How does a small helical protein grip a surface that is greasy in one place and charged in the next? The site on this BLUF domain-containing protein mixes leucines and aromatic rings with arginines and aspartates, so a binder must cover hydrocarbon without stranding charges away from water. Every structure and outcome here is computed, and no binding has been measured.

The target: MNVRLCYASQRNEKNEDLLQDLRDILTEARDFNDLNQICGVLYYADNAFFQCLEGEREVVERLFEKITNDERHHNVKWLCTYSIEQNSFQRWSMKYVQRNTNIESFFLKMGESTFNPIRLDEQNLKAFINELVIAEQTKINTVKKVGMVNRGVKPF

The starting binder, a 64-residue minibinder with two helices: SEEKERELARLRGVHAEYKAKIASFRAELRASSSSRERKRLERKIEDLKGDVNLVEDQYDEVAQ

Co-folded model of the target and the binder:
Amino acid sequence: MNVRLCYASQRNEKNEDLLQDLRDILTEARDFNDLNQICGVLYYADNAFFQCLEGEREVVERLFEKITNDERHHNVKWLCTYSIEQNSFQRWSMKYVQRNTNIESFFLKMGESTFNPIRLDEQNLKAFINELVIAEQTKINTVKKVGMVNRGVKPF
Amino acid sequence: SEEKERELARLRGVHAEYKAKIASFRAELRASSSSRERKRLERKIEDLKGDVNLVEDQYDEVAQ
């Protein structure tokens, strides 16, 4: 039986290059996840990360212990762990979800003006995970346009 | 400014790198007959599509 483990963390404020931080976090997570039959999702906004890991309980819990001991992960807070019948993020080693208005509206309805994952309760957390599952990464169509389209200042 | 144009050029380089990796994995996928290897390549491609999005968003923010 697989589990879903969710946690929040914060970006290290000393680092000035957000893109490089995200590339490093995603690369390491994906390498580990591929080897250990784990999949997951990462969402970043307002200097906070939300991450979800799906896989066998023992493997996922061992990974989370490594994450809490890794100095690249700042202020790591466990949110929940529960059994699942199916993985939701099986298509990815680690799905990256970009900031979008649907997720911002989700937190506004909770009374939060910024992204604050520690405020998620059990019911809202599951709804939030569904938002992350359906979030589009529709760059296939954009990729076709980048190669041959003059878009003014944007080369892609 | 010169700093802005340098950052835009760097982001164009990262974008091209990711696109080249996707193209390479797609070619490898077309040549593969192993079910396990095909699933591995498909996951790598899906991961990189998200990374292309990330770079494009950063490019738009810098360009403003």
């Amino acid at each position: 039986m697989n589990v879903r483990l969710c946690y929040a963390s914060q970006r290290n404020e000393k680092n000035e290059d957000l893109l490089q931080d995200l590339r490093d976090i995603l690369t390491e997570a994906r390498d580990f996840n591929d080897l250990n039959q784990i999949c997951g999702v990462l969402y970043y906004a307002d200097n906070a990360f939300f991450q979800c890991l799906e896989g066998e309980r023992e493997v996922v819990e061992r990974l989370f212990e490594k994450i809490t001991n890794d100095e690249r992960h700042h202020n790591v807070k466990w949110l929940c762990t529960y059994s699942i019948e199916q993985n939701s993020f099986q298509r990815w080693s680690m799905k990256y979800v970009q900031r979008n208005t649907n997720i911002e509206s989700f937190f506004l309805k909770m009374g939060e003006s910024t992204f604050n994952p520690i405020r998620l309760d059990e019911q809202n957390l599951k709804a939030f995970i569904n938002e992350l599952v359906i979030a589009e990464q529709t760059k296939i169509n954009t990729v076709k346009k980048v190669g041959m389209v003059n878009r003014g200042v944007k080369p892609f | 400014s010169e700093e802005k144009e340098r950052e835009l050029a760097r982001l164009r380089g990262v974008h091209a790198e990711y696109k080249a990796k996707i193209a390479s994995f797609r070619a490898e996928l077309r040549a593969s007959s192993s079910s396990r290897e095909r699933k591995r390549l498909e996951r790598k491609i899906e991961d990189l599509k998200g990374d292309v999005n990330l770079v494009e968003d950063q490019y738009d923010e810098v360009a403003q």

Mutations are always in the binder, and target residues are marked as such. Each design is built on, and compared with, the current lead, initially the starting binder.

## Design 1

Problem: Glu17 grazes target Arg23, Lys19 has no steady contact, and Glu46 salt-bridges target Arg91 and lies against target Trp92. Is Glu17→Arg + Lys19→Pro + Glu46→Val predicted to bind more strongly or more weakly?

Solution: Much more weakly, in the model. Val46 still touches target Trp92, but the salt bridge disappears and the binder shifts. Proline may also distort the first helix.

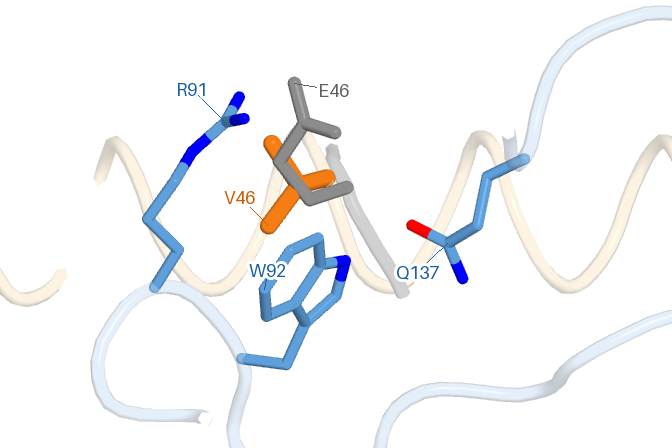
Glu46→Val near target Arg91, Trp92 and Gln137, with the old side chain gray, the new one orange and target residues blue. Only one of the repeated predictions is pictured each time, with dashes for its possible hydrogen bonds; some don't hold up in repeat predictions, and the text doesn't count them.

## Design 2

Problem: Lys44, in the second helix, salt-bridges target Asp34. With Lys19→Ile + Lys44→Leu + Glu46→Arg, would binding suffer?

Solution: Yes, severely, by prediction, and no reliable complex emerges. Plausibly, Leu44 abandons an ion pair while Arg46 repels target Arg91.

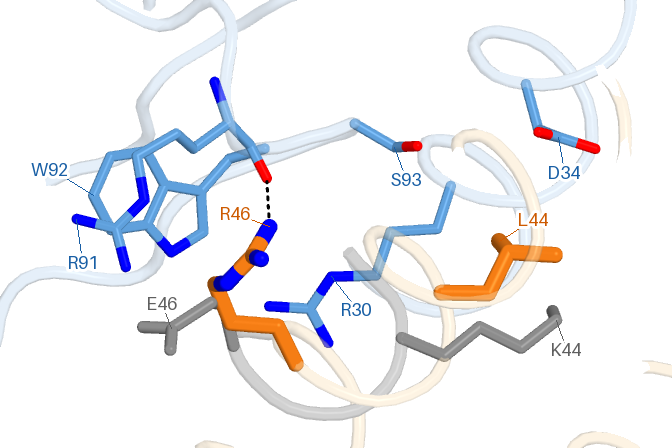
Glu46→Arg and Lys44→Leu near target Arg30, Asp34, Arg91 and Trp92.

## Design 3

Problem: Val14 brushes target Arg23, while Gly13 and Glu61 have no steady partners. Explain what Gly13→Ala + Val14→Phe + Glu61→Gln does to binding.

Solution: It enhances predicted binding and becomes the current lead. Phe14 rests on target Leu19 and Arg23, probably covering hydrocarbon that valine cannot reach. Ala13 and Gln61 make no lasting contact, though alanine may steady the helix.

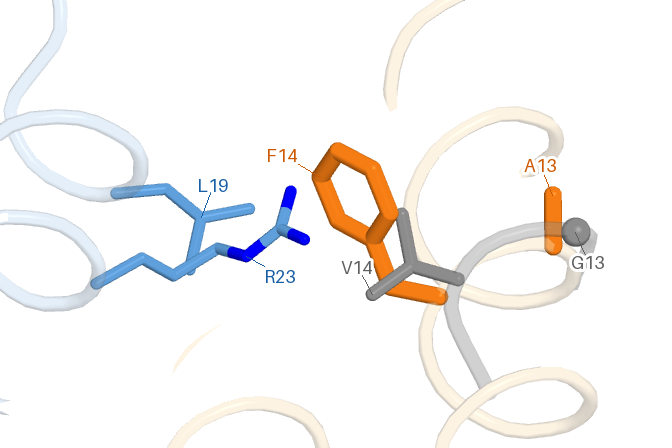
Val14→Phe and Gly13→Ala near target Leu19 and Arg23.

## Design 4

Problem: Arg12 lies against target Pro155 and Phe156, and Asp51 salt-bridges target Arg30. What is the expected outcome of Arg12→Ile + Asp51→Ala?

Solution: Probably greatly diminished binding. Ile12 keeps only target Pro155, and Ala51 cannot offset the charge of target Arg30. Several first-helix contacts also vanish, so the damage may be widespread.

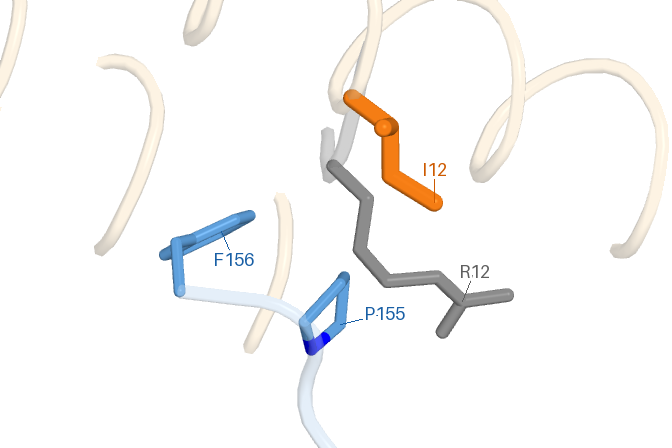
Arg12→Ile beside target Pro155 and Phe156.

## Design 5

Problem: In the current lead, Glu17 salt-bridges target Arg23. Does Arg12→Tyr + Glu17→Leu improve binding, or is it a liability?

Solution: It's a predicted liability. Tyr12 preserves arginine's packing on target Pro155 and Phe156, while Leu17 loses touch. Removing an acid near target Arg23 is one possible cause.

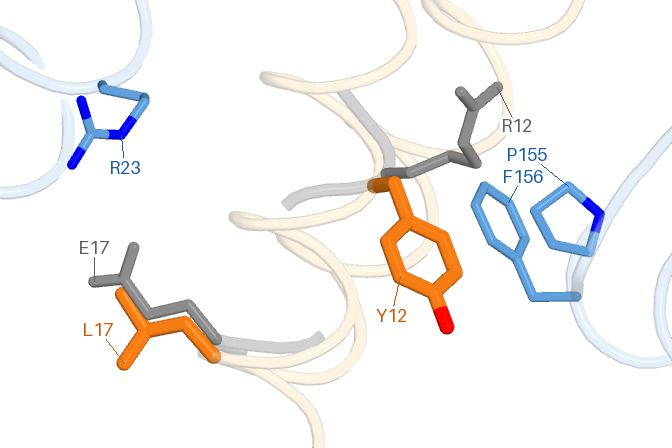
Arg12→Tyr and Glu17→Leu with target Arg23, Pro155 and Phe156.

## Design 6

Problem: Arg10 pairs with target Asp17, Phe14 covers target Leu19 and Arg23, and Leu54 meets target Leu19, Leu22 and Tyr96. Is Arg10→His + Phe14→Ile + Leu54→Ile a stronger binder or a weaker one?

Solution: A weaker one, as modelled. His10 loses the salt bridge, Ile14 keeps only target Arg23, and Ile54 only target Tyr96. Any of these losses could contribute.

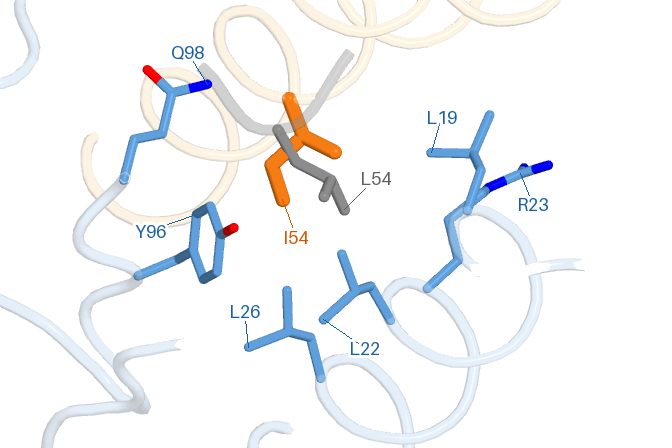
Leu54→Ile among target Leu19, Leu22 and Tyr96.

## Design 7

Problem: Arg10 and Glu46 pair with target Asp17 and Arg91, respectively. Would binding suffer with Arg10→Phe + Glu46→Phe?

Solution: Yes, the predicted loss is large, and the binder finds no trustworthy placement. Aromatic rings apparently cannot stand in for both charges.

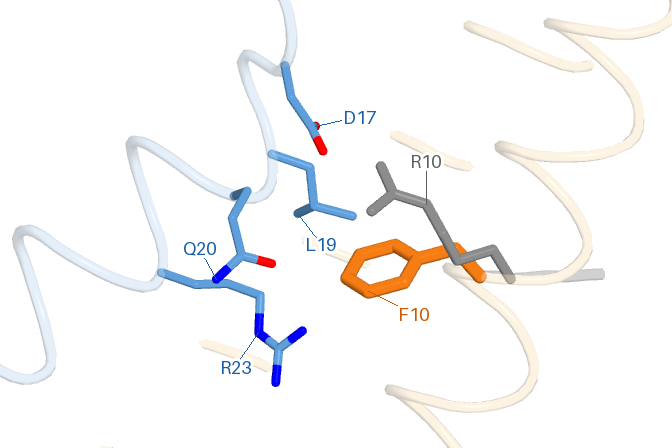
Arg10→Phe, overlaid on the earlier pose, near target Asp17, Leu19 and Arg23.

## Design 8

Problem: Leu11 touches target Leu19, and Gln58 skims target Leu18 and Leu19. Arg43 salt-bridges target Asp34 and hydrogen-bonds to target Ser93 and the backbone of target Ile38 and Trp92. Explain the effect of Leu11→Phe + Arg43→Phe + Gln58→Asn.

Solution: It sharply impairs computed binding. Phe11 retains its contact and Asn58 stays marginal, but Phe43 merely leans on target Arg91. Losing arginine's polar network is the likeliest cause.

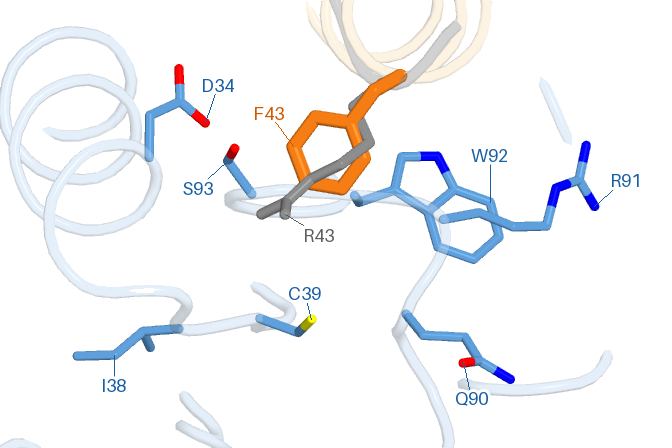
Arg43→Phe near target Asp34, Ile38, Arg91, Trp92 and Ser93.

## Design 9

Problem: Glu17 pairs with target Arg23, and Lys44 with target Asp34. What outcome is expected from Glu17→Asp + Lys44→Arg?

Solution: Probably improved binding, making this the current lead. The binder's Asp17 only grazes target Arg23, but Arg44 bridges target Asp31 and Asp34 and lies along target Arg30. Arginine's broad charged tip may suit these neighboring acids, although neither mutation is tested alone.

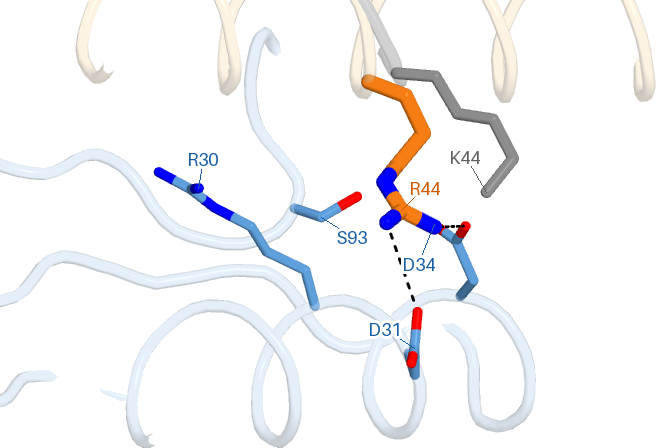
Lys44→Arg with target Arg30, Asp31 and Asp34.

## Design 10

Problem: Glu42 skims target Arg91, Leu54 now rests on target Leu19 and Tyr96, and Gln61 is unengaged. Is Glu42→Lys + Leu54→Ser + Gln61→Glu an improvement or a liability?

Solution: Neither; it's predicted to be about neutral, so the current lead stays. Ser54 leaves target Leu19, keeps target Tyr96 and hydrogen-bonds to target Gln98, perhaps an even trade. Lys42 and Glu61 find no steady partner.

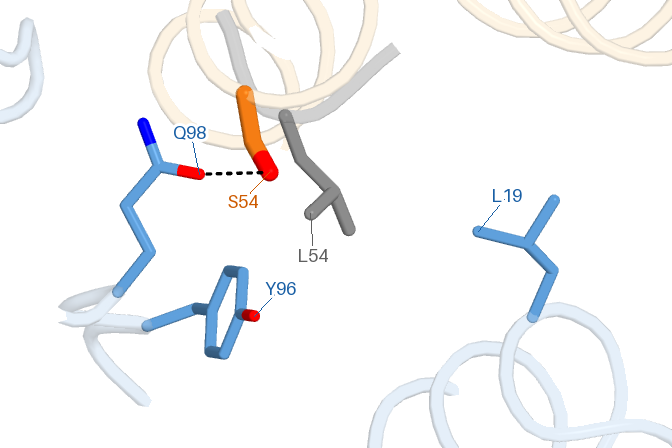
Leu54→Ser with target Leu19, Tyr96 and Gln98.

## Design 11

Problem: Arg36 brushes target Gln37, while Asn53 touches target Gln137 and Thr138, hydrogen-bonding to the former's backbone. Is Arg36→Glu + Asn53→Phe + Leu54→Ser stronger or weaker than the current lead?

Solution: Neither; modelled binding is roughly equivalent, and the mutations are dropped. Glu36 is unengaged, and Ser54 again bonds to target Gln98. Phe53 spreads across target Gln137, Thr138 and Lys139, possibly offsetting its lost hydrogen bond.

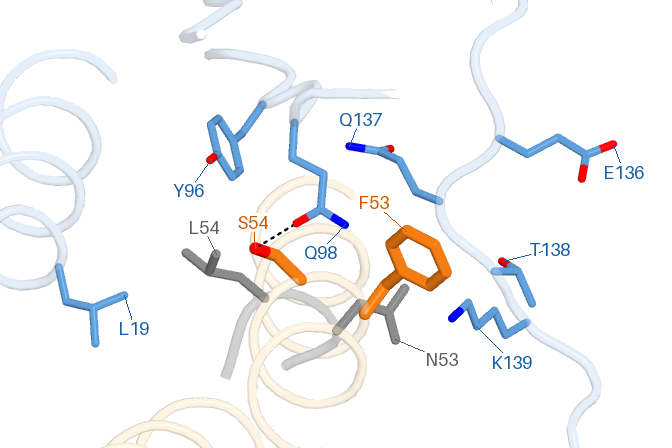
Asn53→Phe and Leu54→Ser near target Tyr96, Gln98, Gln137, Thr138 and Lys139.

## Design 12

Problem: Arg12 touches target Pro155, Phe14 covers target Leu19 and Arg23, and Arg43 now lies along target Gln90, Arg91 and Trp92. Would Arg12→Tyr + Phe14→Trp + Arg43→Tyr hurt binding?

Solution: Yes, heavily, the model suggests. Tyr12 adds target Phe156 and Trp14 adds target Gln20, but Tyr43 loses target Trp92, and Asp47's hydrogen bond to target Ser93 goes. As in Design 8, a ring may be a poor substitute for Arg43.

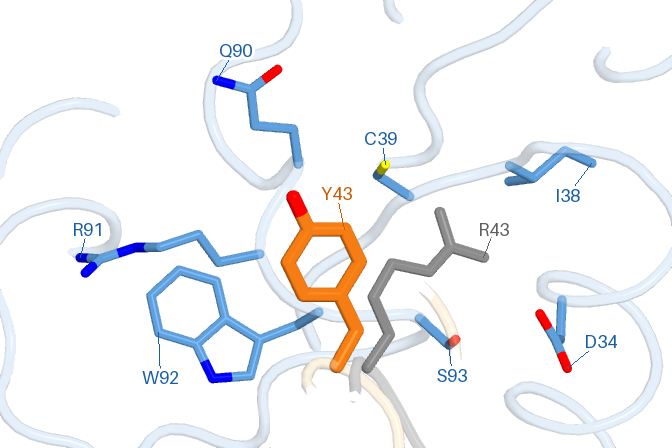
Arg43→Tyr near target Gln90, Arg91, Trp92 and Ser93.

## Design 13

Problem: Phe14 sits on target Leu19 and Arg23, Gly50 grazes target Gln137, and Gln64 touches target Met148. Explain how Phe14→Asp + Gly50→His + Gln64→Asn affects binding.

Solution: It greatly impairs predicted binding. Asp14 pairs with target Arg23 but abandons target Leu19, and Asn64 disengages. His50 hydrogen-bonds to target Arg30 and the backbone of target Thr138, yet the binder shifts and loses contacts elsewhere, perhaps because histidine needs more room than glycine leaves.

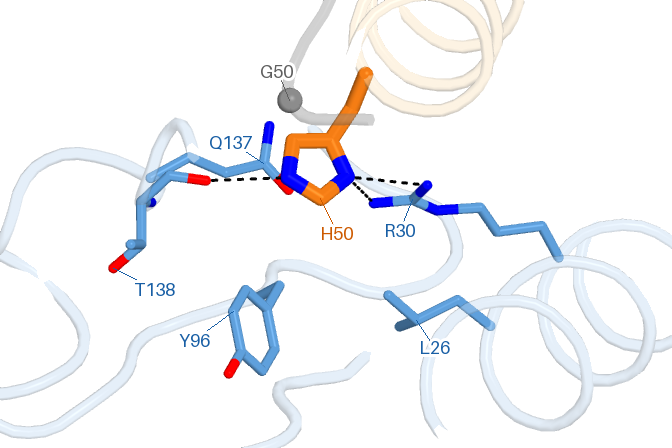
Gly50→His among target Arg30, Tyr96, Gln137 and Thr138.

## Design 14

Problem: Asp47 salt-bridges target Arg30 and hydrogen-bonds to target Ser93 and the Met94 backbone. Glu56 touches target Phe156, and Asp57 bonds to target Gln98. What should we expect from Asp47→Glu + Glu56→Ser + Asp57→Tyr?

Solution: Probably far poorer binding, with no dependable complex predicted. Glutamate keeps the charge but may overshoot Asp47's partners; the other mutations could matter as much.

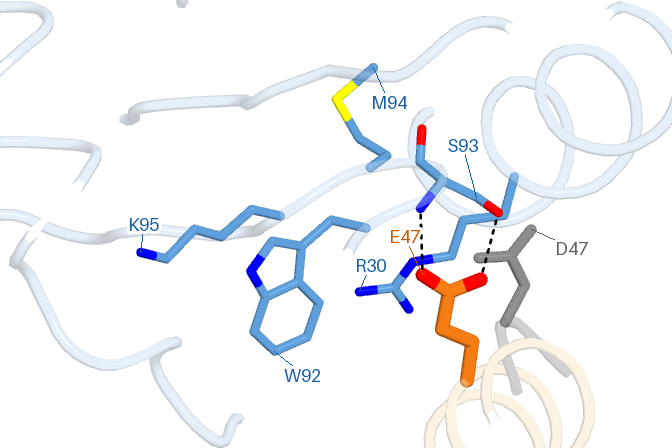
Asp47→Glu near target Arg30, Ser93 and Met94.

## Design 15

Problem: Tyr18 hydrogen-bonds to target Arg23, Arg44 bridges target Asp31 and Asp34, and Asn53 meets target Gln137 and Thr138. Does Tyr18→Phe + Arg44→Leu + Asn53→His help or hinder?

Solution: It hinders modelled binding. Phe18 still packs but lacks the bonding hydroxyl, Leu44 disengages, and His53 moves to target Tyr96 and Gln98 as the binder shifts. The lost polar contacts probably outweigh the gains.

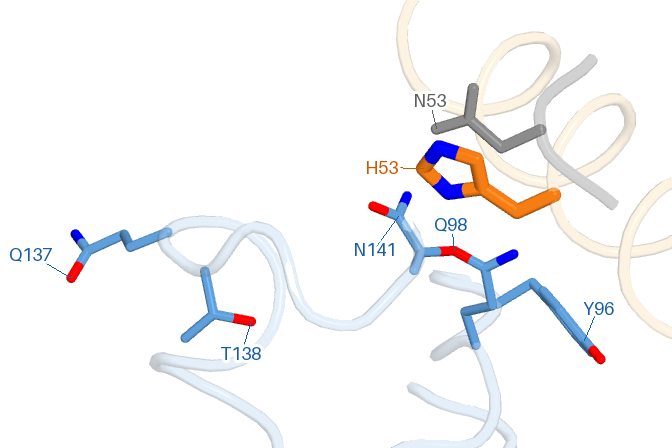
Asn53→His near target Tyr96, Gln98, Gln137 and Thr138.

## Design 16

Problem: Lys21 and Gln61 lack steady contacts, and Gln58 grazes target Leu19. Is Lys21→Glu + Gln58→Val + Gln61→Glu a stronger binder or a weaker one?

Solution: A stronger one, by prediction, and it becomes the current lead. The binder resettles, with Val58 against target Leu18 and Leu19, Glu61 paired with target Arg99, and Glu21 unengaged. Valine plausibly suits the leucines better than a polar amide. Glu61 has no partner in Design 10, so its salt bridge may depend on this pose.

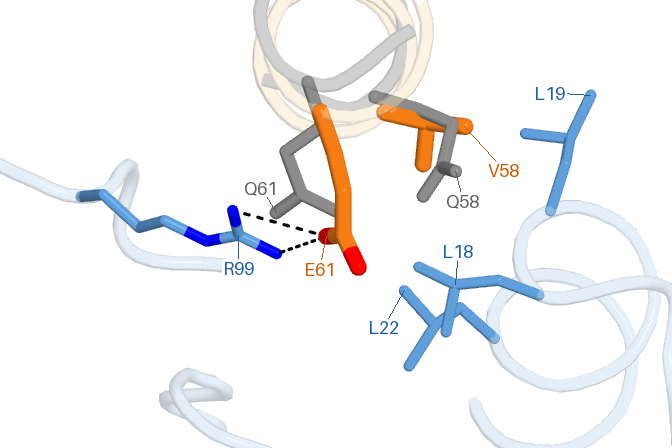
Gln58→Val and Gln61→Glu with target Leu18, Leu19 and Arg99, the old binder overlaid on the new pose.

## Design 17

Problem: Arg12 touches target Pro155, Asp51 pairs with target Arg30, and Asp57 now hydrogen-bonds to target Tyr96 and the Arg99 backbone. Would binding suffer with Arg12→Glu + Asp51→Glu + Asp57→Met?

Solution: Yes, a steep loss is predicted, without a credible pose. Methionine cannot reproduce aspartate's hydrogen bonds, though the reversed charge at 12 or longer acid at 51 may share responsibility.

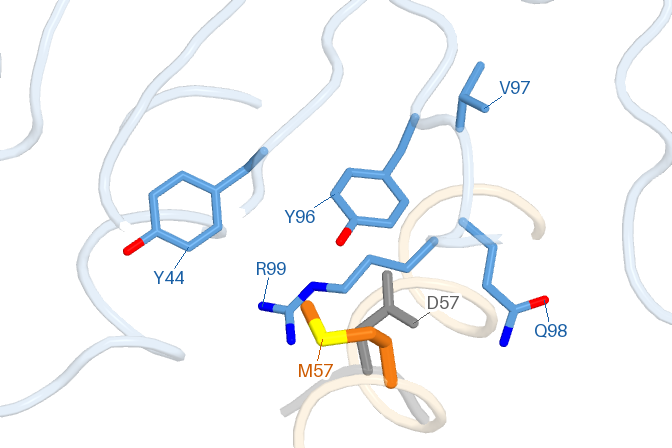
Asp57→Met, overlaid on the earlier pose, near target Tyr96, Gln98 and Arg99.

## What the target wants

The best overall is Design 16, with a confidently modelled interface and far better predicted binding than the start. It carries Gly13→Ala + Val14→Phe + Glu17→Asp + Lys21→Glu + Lys44→Arg + Gln58→Val, with position 61 back at glutamate.

Its sequence: SEEKERELARLRAFHADYKAEIASFRAELRASSSSRERKRLERRIEDLKGDVNLVEDVYDEVAQ

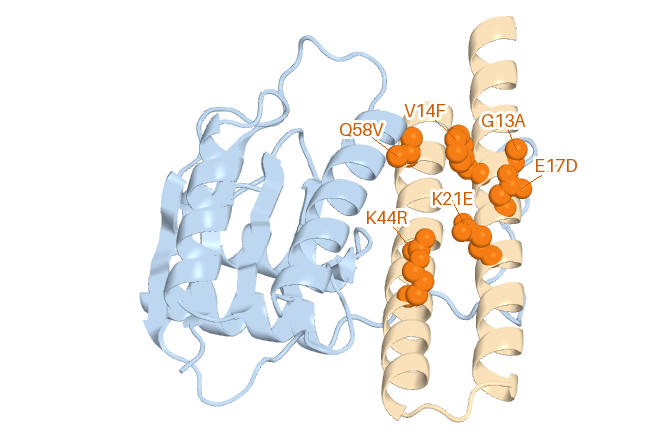
The final complex, target pale blue and binder pale orange, with side chains that differ from the start as orange spheres.

Because mutations come in groups, each position's role is an inference. The predictions favor a polar core on the second helix: Arg43 facing target Asp34 and nearby backbone, Glu46 facing target Arg91, and short acids at 47 and 51 facing target Arg30. Further along, Asp57 bonds to target Tyr96 and Glu61 pairs with target Arg99. A positive side chain appears preferable at 44, although Arg44 loses its salt bridges in the final pose and sits near the like-charged target Arg30.

Around target Leu18 and Leu19, the predictions favor hydrophobic cover from Phe14 and Val58, flanked by Arg10 pairing with target Asp17 and Tyr18 bonding to target Arg23. Positions 53 and 54 seem more forgiving, accepting phenylalanine and serine.

The models argue against rings at 43, removing the acid at 46, leucine at 44, and replacing Asp47, Asp51 or Asp57. They also counsel caution with bulk at Gly50 and proline inside a helix.